# Mutating a minibinder against a putative restriction endonuclease domain

The starting design was a 67-residue minibinder with three helices, set against a putative restriction endonuclease domain-containing protein from Cytophagia.

Target: MTMVKPISSVKWTYERLLQELPSESRYEIRNFNLIGMPAPTIEHQQIVGLIYRLLFQFTFQNQLGEVFISPLDVVFDKGNVCEPDVIFVAKENKQIIGRRNISGSPDLVVEVVSKGSVVRDYIEKKNDYENFGVKEYWLIDPLNETIIVYALENNKYSIFSAVEEQGIAKSKLLDGFELAFEEVFVSE

Starting design: NDADIEVSIKDQVHVLTHMKKAAELYSDSQEIVDRLSDMLDAIADGKDYDVFEIQDAFDAYMAVVGN

Folding the sequences together gives this model.
């Protein structure tokens, strides 16, 4: 009996993605495996846009660094590429900013949970951002109506600030940057 | 190293609660909502779930019935 085994050693690198896939396709790479990205909703885009605006305003006014909004590739290494919803790179870390991508670990990343991304955002990306040394991870869940701020200490994430139902989420990295429950989850 | 990612009880609760709310909003199936509610209750009683397997099943289901 002969069983055809799948070729498990087929690996996706960032170079391969750029060479072989259409530029309009939206993929991430995790441990050399290609991951399709879910289509965004209007609500998702509205929340991402709000957070981008507030983070940009704060960091611009205080001359702290650069803020970017998806789509934009963050290349941690050849086998690990993400497209976070909002990205902050501190001025002291600006060397990772390239012409077409961020090559290295941003200082703060925001993910807004959407359909099909819940385990990826809560489990996989939390683990990966921790391992790659992203100093702060904001996980915003419109369905749970929660904001969780993970901060890196001794190479481990712990919850620095969390909001559910009400309150204000606070950045550890960006002292004075805050996001109120009502700003994100109460439309007006 | 995915095989060694520890998934805390809090993480399981967040993930399953999100899935339940998605099912409530975007599906006509009370059955899946009730099953997710039962799973959340079981976690309180010490049950441990493989959220990766649950995600695959849930995503496949929602792709067929959700909109």
């Amino acid at each position: 009996m002969t069983m055809v085994k799948p070729i498990s050693s087929v690996k996706w690198t960032y170079e391969r993605l750029l060479q072989e896939l259409p530029s309009e396709s939206r993929y991430e790479i995790r441990n050399f495996n290609l991951i399709g990205m879910p289509a965004p909703t209007i609500e998702h885009q509205q929340i991402v846009g709000l957070i981008y605006r507030l983070l940009f305003q704060f960091t611009f006014q205080n001359q702290l660094g650069e803020v970017f909004i998806s789509p934009l590739d963050v290349v941690f290494d050849k086998g690990n590429v993400c497209e976070p919803d909002v990205i902050f790179v501190a001025k002291e870390n600006k060397q990772i900013i390239g012409r077409r991508n961020i090559s290295g670990s941003p200082d703060l990343v925001v993910e807004v949970v959407s359909k099909g991304s819940v385990v990826r955002d809560y489990i996989e990306k939390k683990n990966d951002y921790e391992n790659f040394g992203v100093k702060e991870y904001w996980l915003i869940d419109p369905l749970n109506e929660t904001i969780i701020v993970y901060a890196l200490e001794n190479n481990k994430y712990s919850i620095f600030s969390a909001v559910e139902e009400q309150g204000i989420a606070k950045s550890k990295l960006l002292d004075g940057f805050e996001l109120a429950f009502e700003e994100v989850f109460v439309s007006e | 190293n995915d095989a060694d990612i520890e998934v805390s009880i809090k993480d399981q609760v967040h993930v399953l609660t999100h899935m339940k709310k998605a099912a409530e909003l975007y599906s006509d199936s009370q059955e899946i909502v009730d099953r997710l509610s039962d799973m959340l209750d079981a976690i309180a009683d010490g049950k441990d779930y493989d959220v990766f397997e649950i995600q695959d099943a849930f995503d496949a289901y929602m792709a067929v019935v959700g909109n």

The binder's first helix lay against a target helix carrying Val118, Val119, Tyr122 and Ile123, and reached the target's Asp141, Leu143 and Asn144. Its N-terminal loop and third helix added further contacts. Below, Arg30 and residues numbered above 100 belong to the target, and all others to the binder.

All structures and outcomes here are model predictions, untested by experiment. Each design was compared with the template, meaning the best design up to that point.

1. H14R+T17S was predicted to reduce binding sharply. In the template, His14 rested against Tyr122 and made a backbone hydrogen bond with Asn144, which Thr17 also touched. The variant could not be placed reliably on the target, and either mutation could have been responsible.

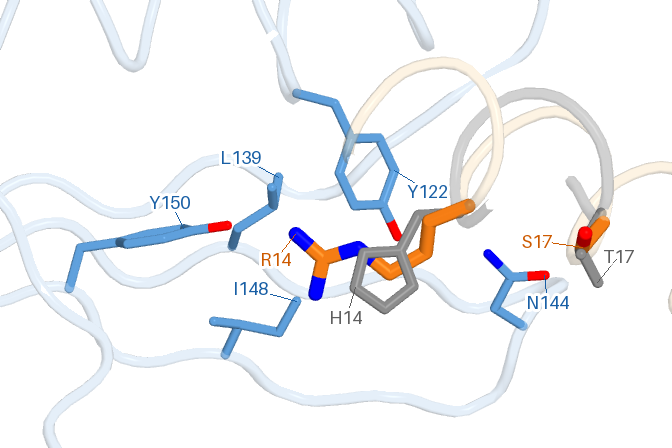
H14R+T17S overlaid on the template's pose near Tyr122 and Asn144, with old side chains in gray, new ones in orange and target residues in blue. Here and below, any dashes link polar atoms that lie close in one sampled model; the text follows the consensus of the predictions, so the two can differ.

2. V15W seemed to strongly disfavor complex formation in the model. Val15 had nestled among Val118, Val119 and Tyr122, whereas the tryptophan version found no convincing position. The patch is hydrophobic, but a rigid double ring was probably too bulky for it.

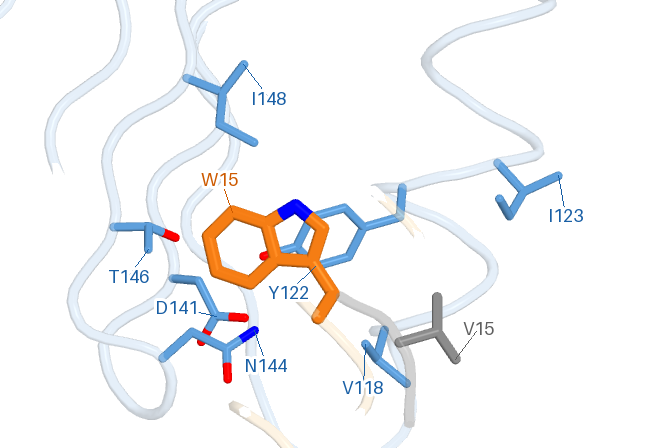
V15W overlaid on the template's pose near Val118, Tyr122 and Ile123.

3. Modelling D2R+H14E suggested much poorer binding, with no dependable pose. Asp2 had formed a salt bridge with Arg30 while lying near the like-charged Glu124. Arginine would reverse both relationships, and glutamate would replace the histidine ring beside Tyr122. Their effects could not be separated.

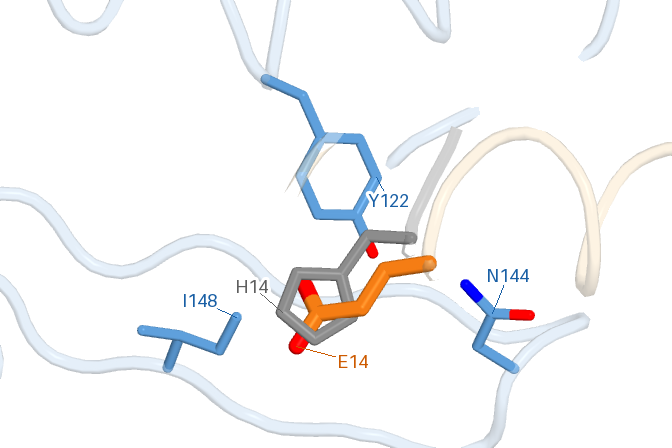
H14E overlaid on the template's pose near Tyr122, Asn144 and Ile148.

4. The F52Q variant may well bind far less tightly than the template, the prediction indicated. Phe52, on the third helix, had covered Val119, Ile123 and Glu124. The complex became uncertain, perhaps because polar glutamine was a poor cover for this largely nonpolar surface.

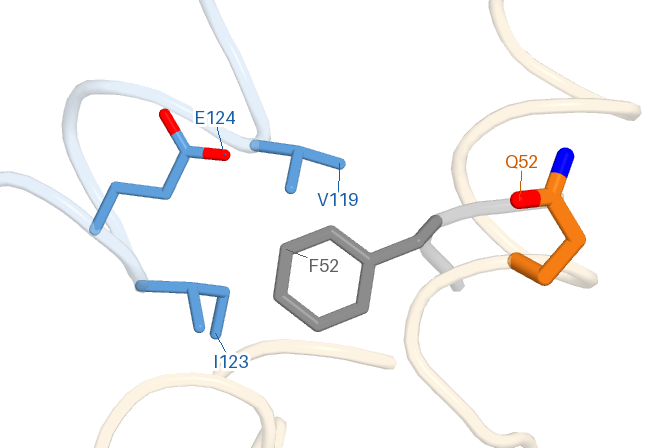
F52Q overlaid on the template's pose near Val119, Ile123 and Glu124.

5. The computed effect of H14M+T17I was a large drop in binding. Both residues that met Asn144 here became hydrophobic, and no trustworthy arrangement emerged. Greasier side chains may have been ill suited to the polar asparagine, though neither mutation was tested alone.

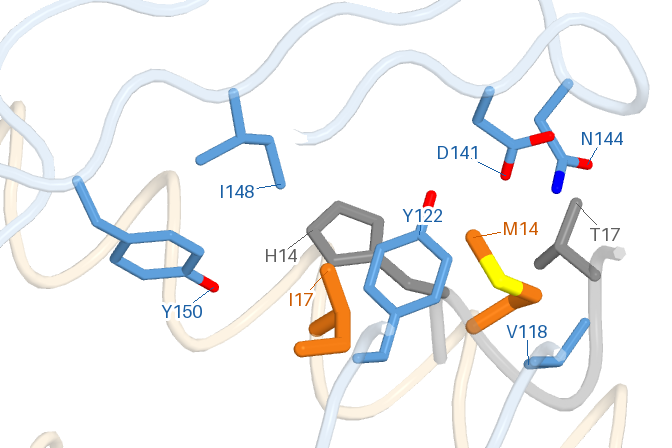
H14M+T17I near Tyr122, Asp141 and Asn144.

6. Relative to the template, T17Y was predicted to work heavily against complex formation. Thr17 had touched only Asn144, yet changing it alone left the binder without a clear placement. A large aromatic ring may not have fitted beside that target loop.

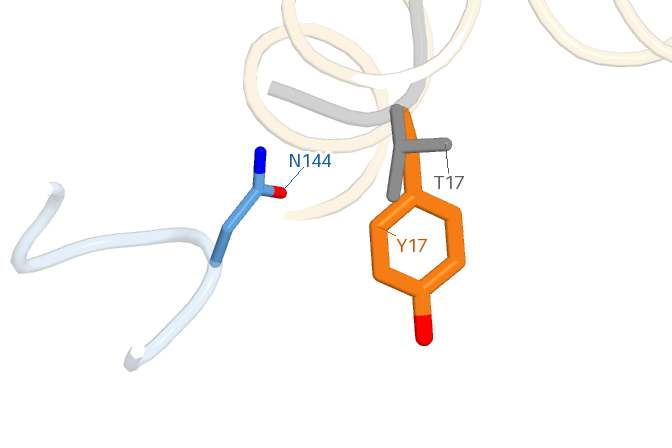
T17Y overlaid on the template's pose beside Asn144.

7. The calculation for T17F+A22K pointed to much weaker binding. The binder adopted a different pose, with residue 17 leaving Asn144 to lie against Tyr122, Ile148 and Tyr150. Ala22 had grazed Leu143, while Lys22 made no lasting contact. The phenylalanine found hydrophobic partners, but in a less favorable complex overall.

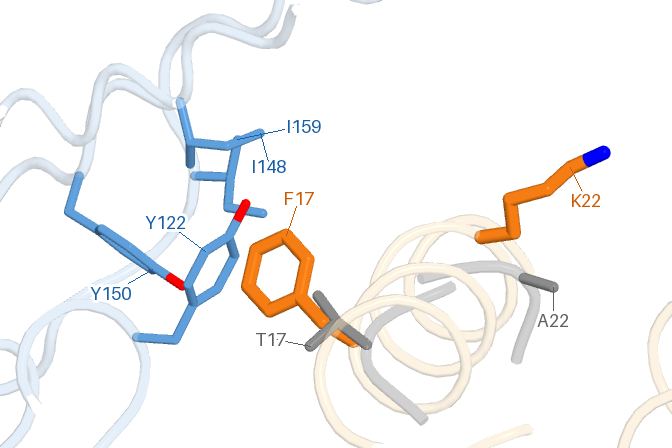
T17F+A22K near Tyr122, Ile148 and Tyr150, with the old binder overlaid on the new pose.

8. D11N+Q55H was expected to bind far less tightly than the template. Asp11 had leaned on Ile123 and formed a salt bridge with Lys126, while Gln55 touched Val119 and hydrogen-bonded to its backbone. The variant's position was unresolved. Neutral asparagine would give up the salt bridge, but the histidine could also have mattered.

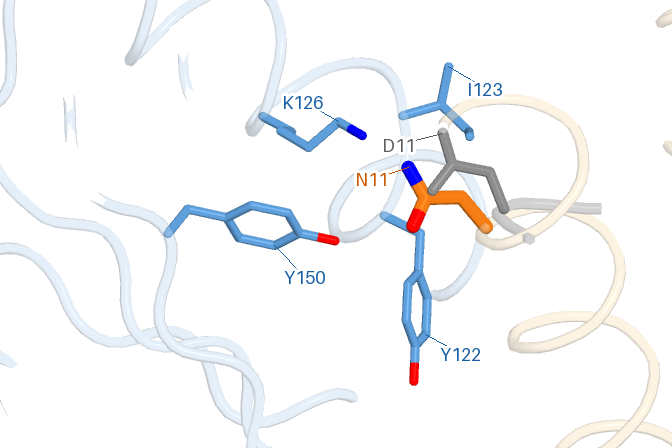
D11N overlaid on the template's pose near Ile123, Lys126 and Tyr150.

9. Y26L cut predicted binding severely and left the pose in doubt. Tyr26, on the first helix, had made no persistent contact with the target, so the contacts did not explain the result.

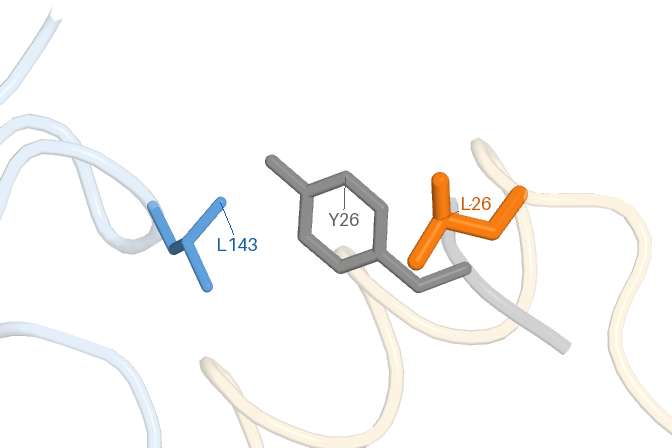
Y26L overlaid on the template's pose near Leu143.

10. In the model, D59Y appeared to hinder complex formation greatly. Asp59, on the third helix, had no regular partner on the target, and the tyrosine version could not be positioned with confidence. No lost contact accounted for this.

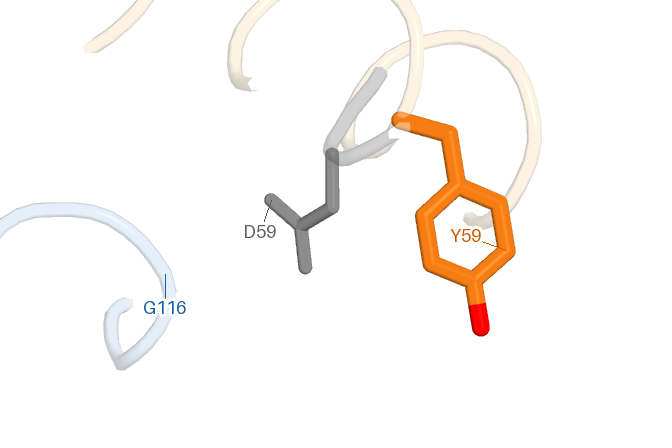
D59Y overlaid on the template's pose near Gly116.

11. Modelling V51L suggested far poorer binding. Val51 had only brushed Val119 and Ile123. Leucine might have reached further toward them, but no reliable complex resulted, possibly because the longer side chain crowded this part of the third helix.

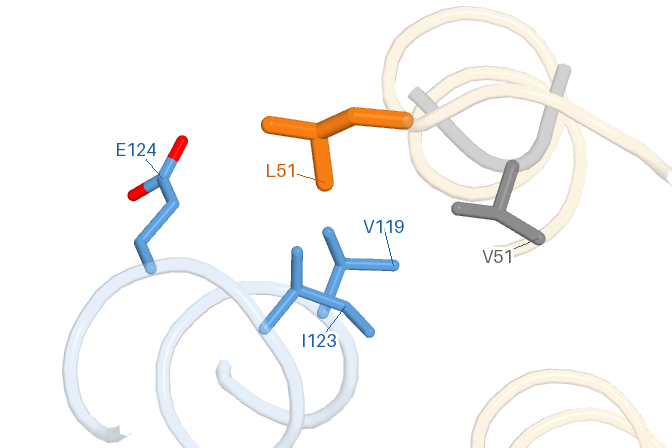
V51L overlaid on the template's pose near Val119, Ile123 and Glu124.

12. By prediction, V7E+D11Y may well hold the target much less tightly than the template. Both original residues had rested on Ile123. The pair put a charge where valine had met that nonpolar side chain and removed the acid that paired with Lys126. Either could explain why the binder failed to settle.

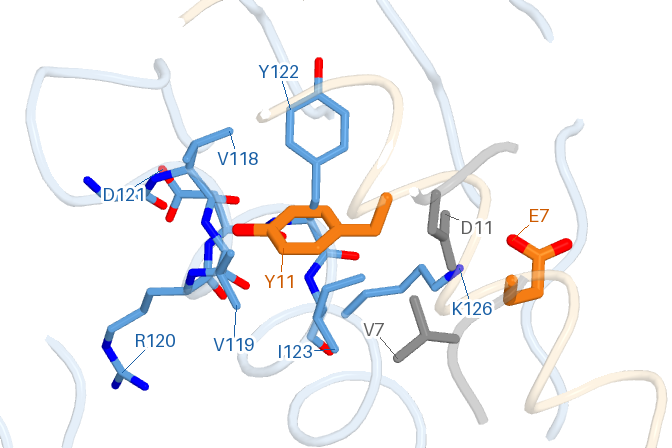
V7E+D11Y overlaid on the template's pose near Tyr122, Ile123 and Lys126.

13. D59T lowered computed binding steeply, again without a credible pose. Small, polar threonine thus fared as tyrosine had, which argued against bulk alone. The aspartate's charge may have mattered indirectly, but the contacts offered no explanation.

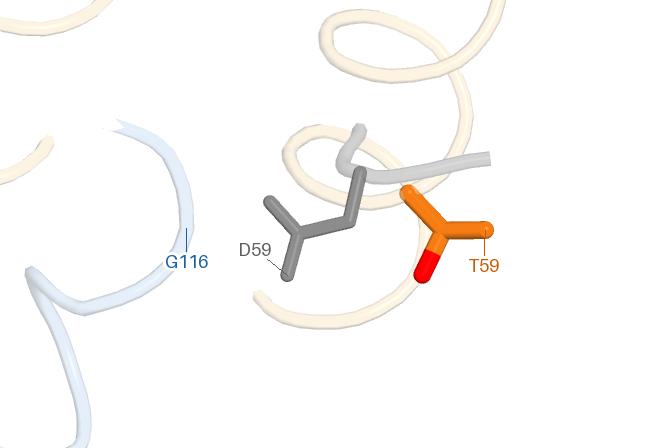
D59T overlaid on the template's pose near Gly116.

14. H18L seemed to put the modelled complex at a major disadvantage. His18 had sat among Val113, Val118, Asp141 and Leu143, with a hydrogen bond to Asp141 and a backbone hydrogen bond with Asn144. The variant had no well-defined placement. Leucine could suit the nonpolar neighbors, but it would leave Asp141 without that partner.

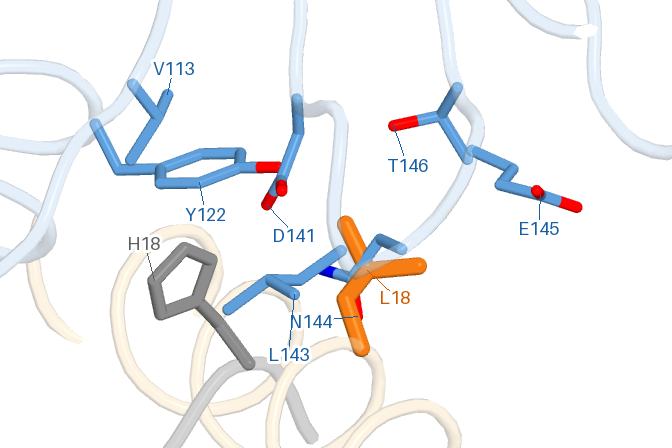
H18L overlaid on the template's pose near Val113, Asp141 and Leu143.

15. The prediction for D11G+H18F was far weaker binding, with an unreliable pose. Phenylalanine kept a ring at position 18 but could not hydrogen-bond to Asp141. Glycine removed the charge facing Lys126 and may have loosened the helix, so neither mutation could take the blame alone.

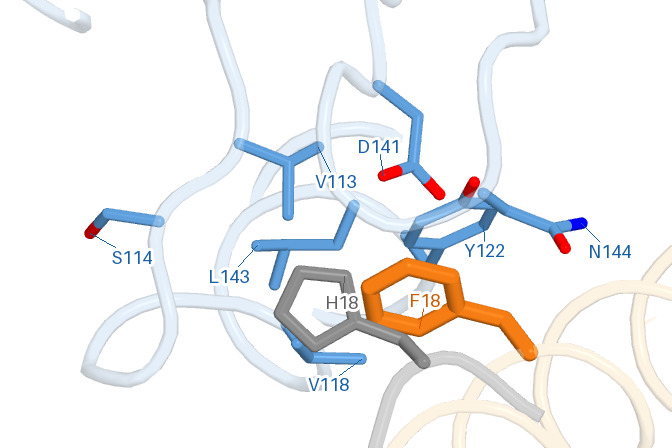
D11G+H18F, showing position 18 near Val118, Asp141 and Leu143.

16. On its own, H14F was expected to bind much less tightly than the template. Phenylalanine offered Tyr122 another ring, yet no stable placement was found. Together with the earlier mutations here, this suggested that histidine's combination of compact shape and polarity suited the space beside Tyr122 and Asn144.

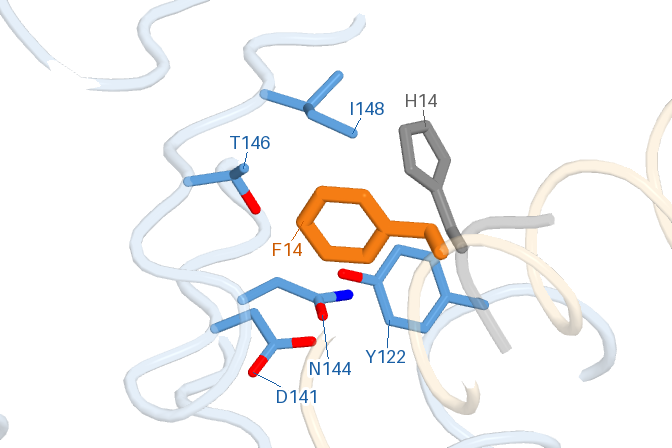
H14F overlaid on the template's pose near Tyr122, Asn144 and Ile148.

17. V15L was predicted to improve binding greatly, and it became the template. Where valine had touched Val118, Val119 and Tyr122, leucine lay against Tyr122 and Ile123. Elsewhere, Asp11 gained a hydrogen bond to Tyr150, Tyr26 met Lys115 and Ile54 reached Ile123. Asp11 lost its contact with Ile123, and Phe52 came away from Val119 and Ile123. Leucine's modest extra reach, without tryptophan's bulk, probably let the binder reseat more favorably.

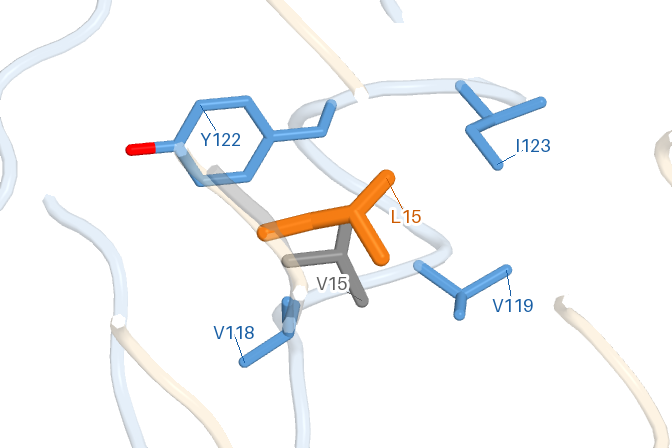
V15L near Val118, Val119, Tyr122 and Ile123.

18. Relative to the V15L template, A42G+Q55K seemed to favor complex formation in the model, and both mutations were kept. Gln55 had by then only skimmed Val119. Lys55 rested against it and formed a salt bridge with Glu124, despite the like charge of nearby Arg30. Gly66 also gained a backbone hydrogen bond with Lys115. Position 42, on the second helix, had no sustained target contact before or after. The lysine was therefore the likelier contributor, although it was never tested alone.

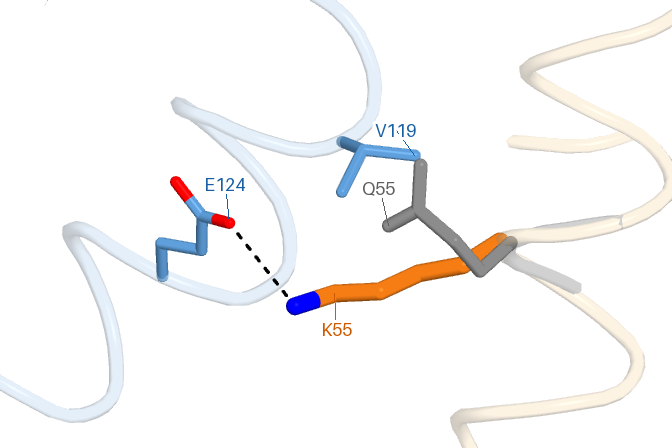
Q55K near Val119 and Glu124.

The best design overall was V15L+A42G+Q55K, with far better predicted binding than the start and a confidently modelled interface.

Final design: NDADIEVSIKDQVHLLTHMKKAAELYSDSQEIVDRLSDMLDGIADGKDYDVFEIKDAFDAYMAVVGN

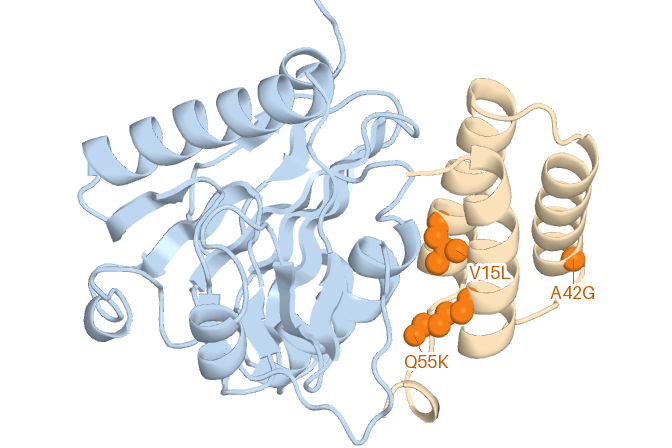
The final complex, with the target in pale blue, the binder in pale orange and side chains that differ from the start as orange spheres.

For this target, the predictions favor nonpolar cover over its helix, bordered by specific polar partners. Position 15 did best with a medium-sized aliphatic side chain, leucine, against Tyr122 and Ile123. In the final model, Ile5, Val7, Val51 and Ile54 also gathered around Ile123, while Met19 covered Val118 and Phe58 covered Val119. Tyr26 and the binder's C-terminal end held the target loop at Lys115.

Among the polar positions, the predictions favor histidine at 14 beside Tyr122 and at 18 as a hydrogen-bond partner for Asp141. Aspartate at 11, facing Lys126 and Tyr150, and lysine at 55, facing Val119 and Glu124, also look suitable, though no mutation isolated either.

The models argue against large aromatics at 15 or 17 and against hydrophobic replacements for either histidine. F52Q, V51L, Y26L and both mutations of Asp59 also fared badly in the starting design, so even residues with little or no target contact were not safe to change.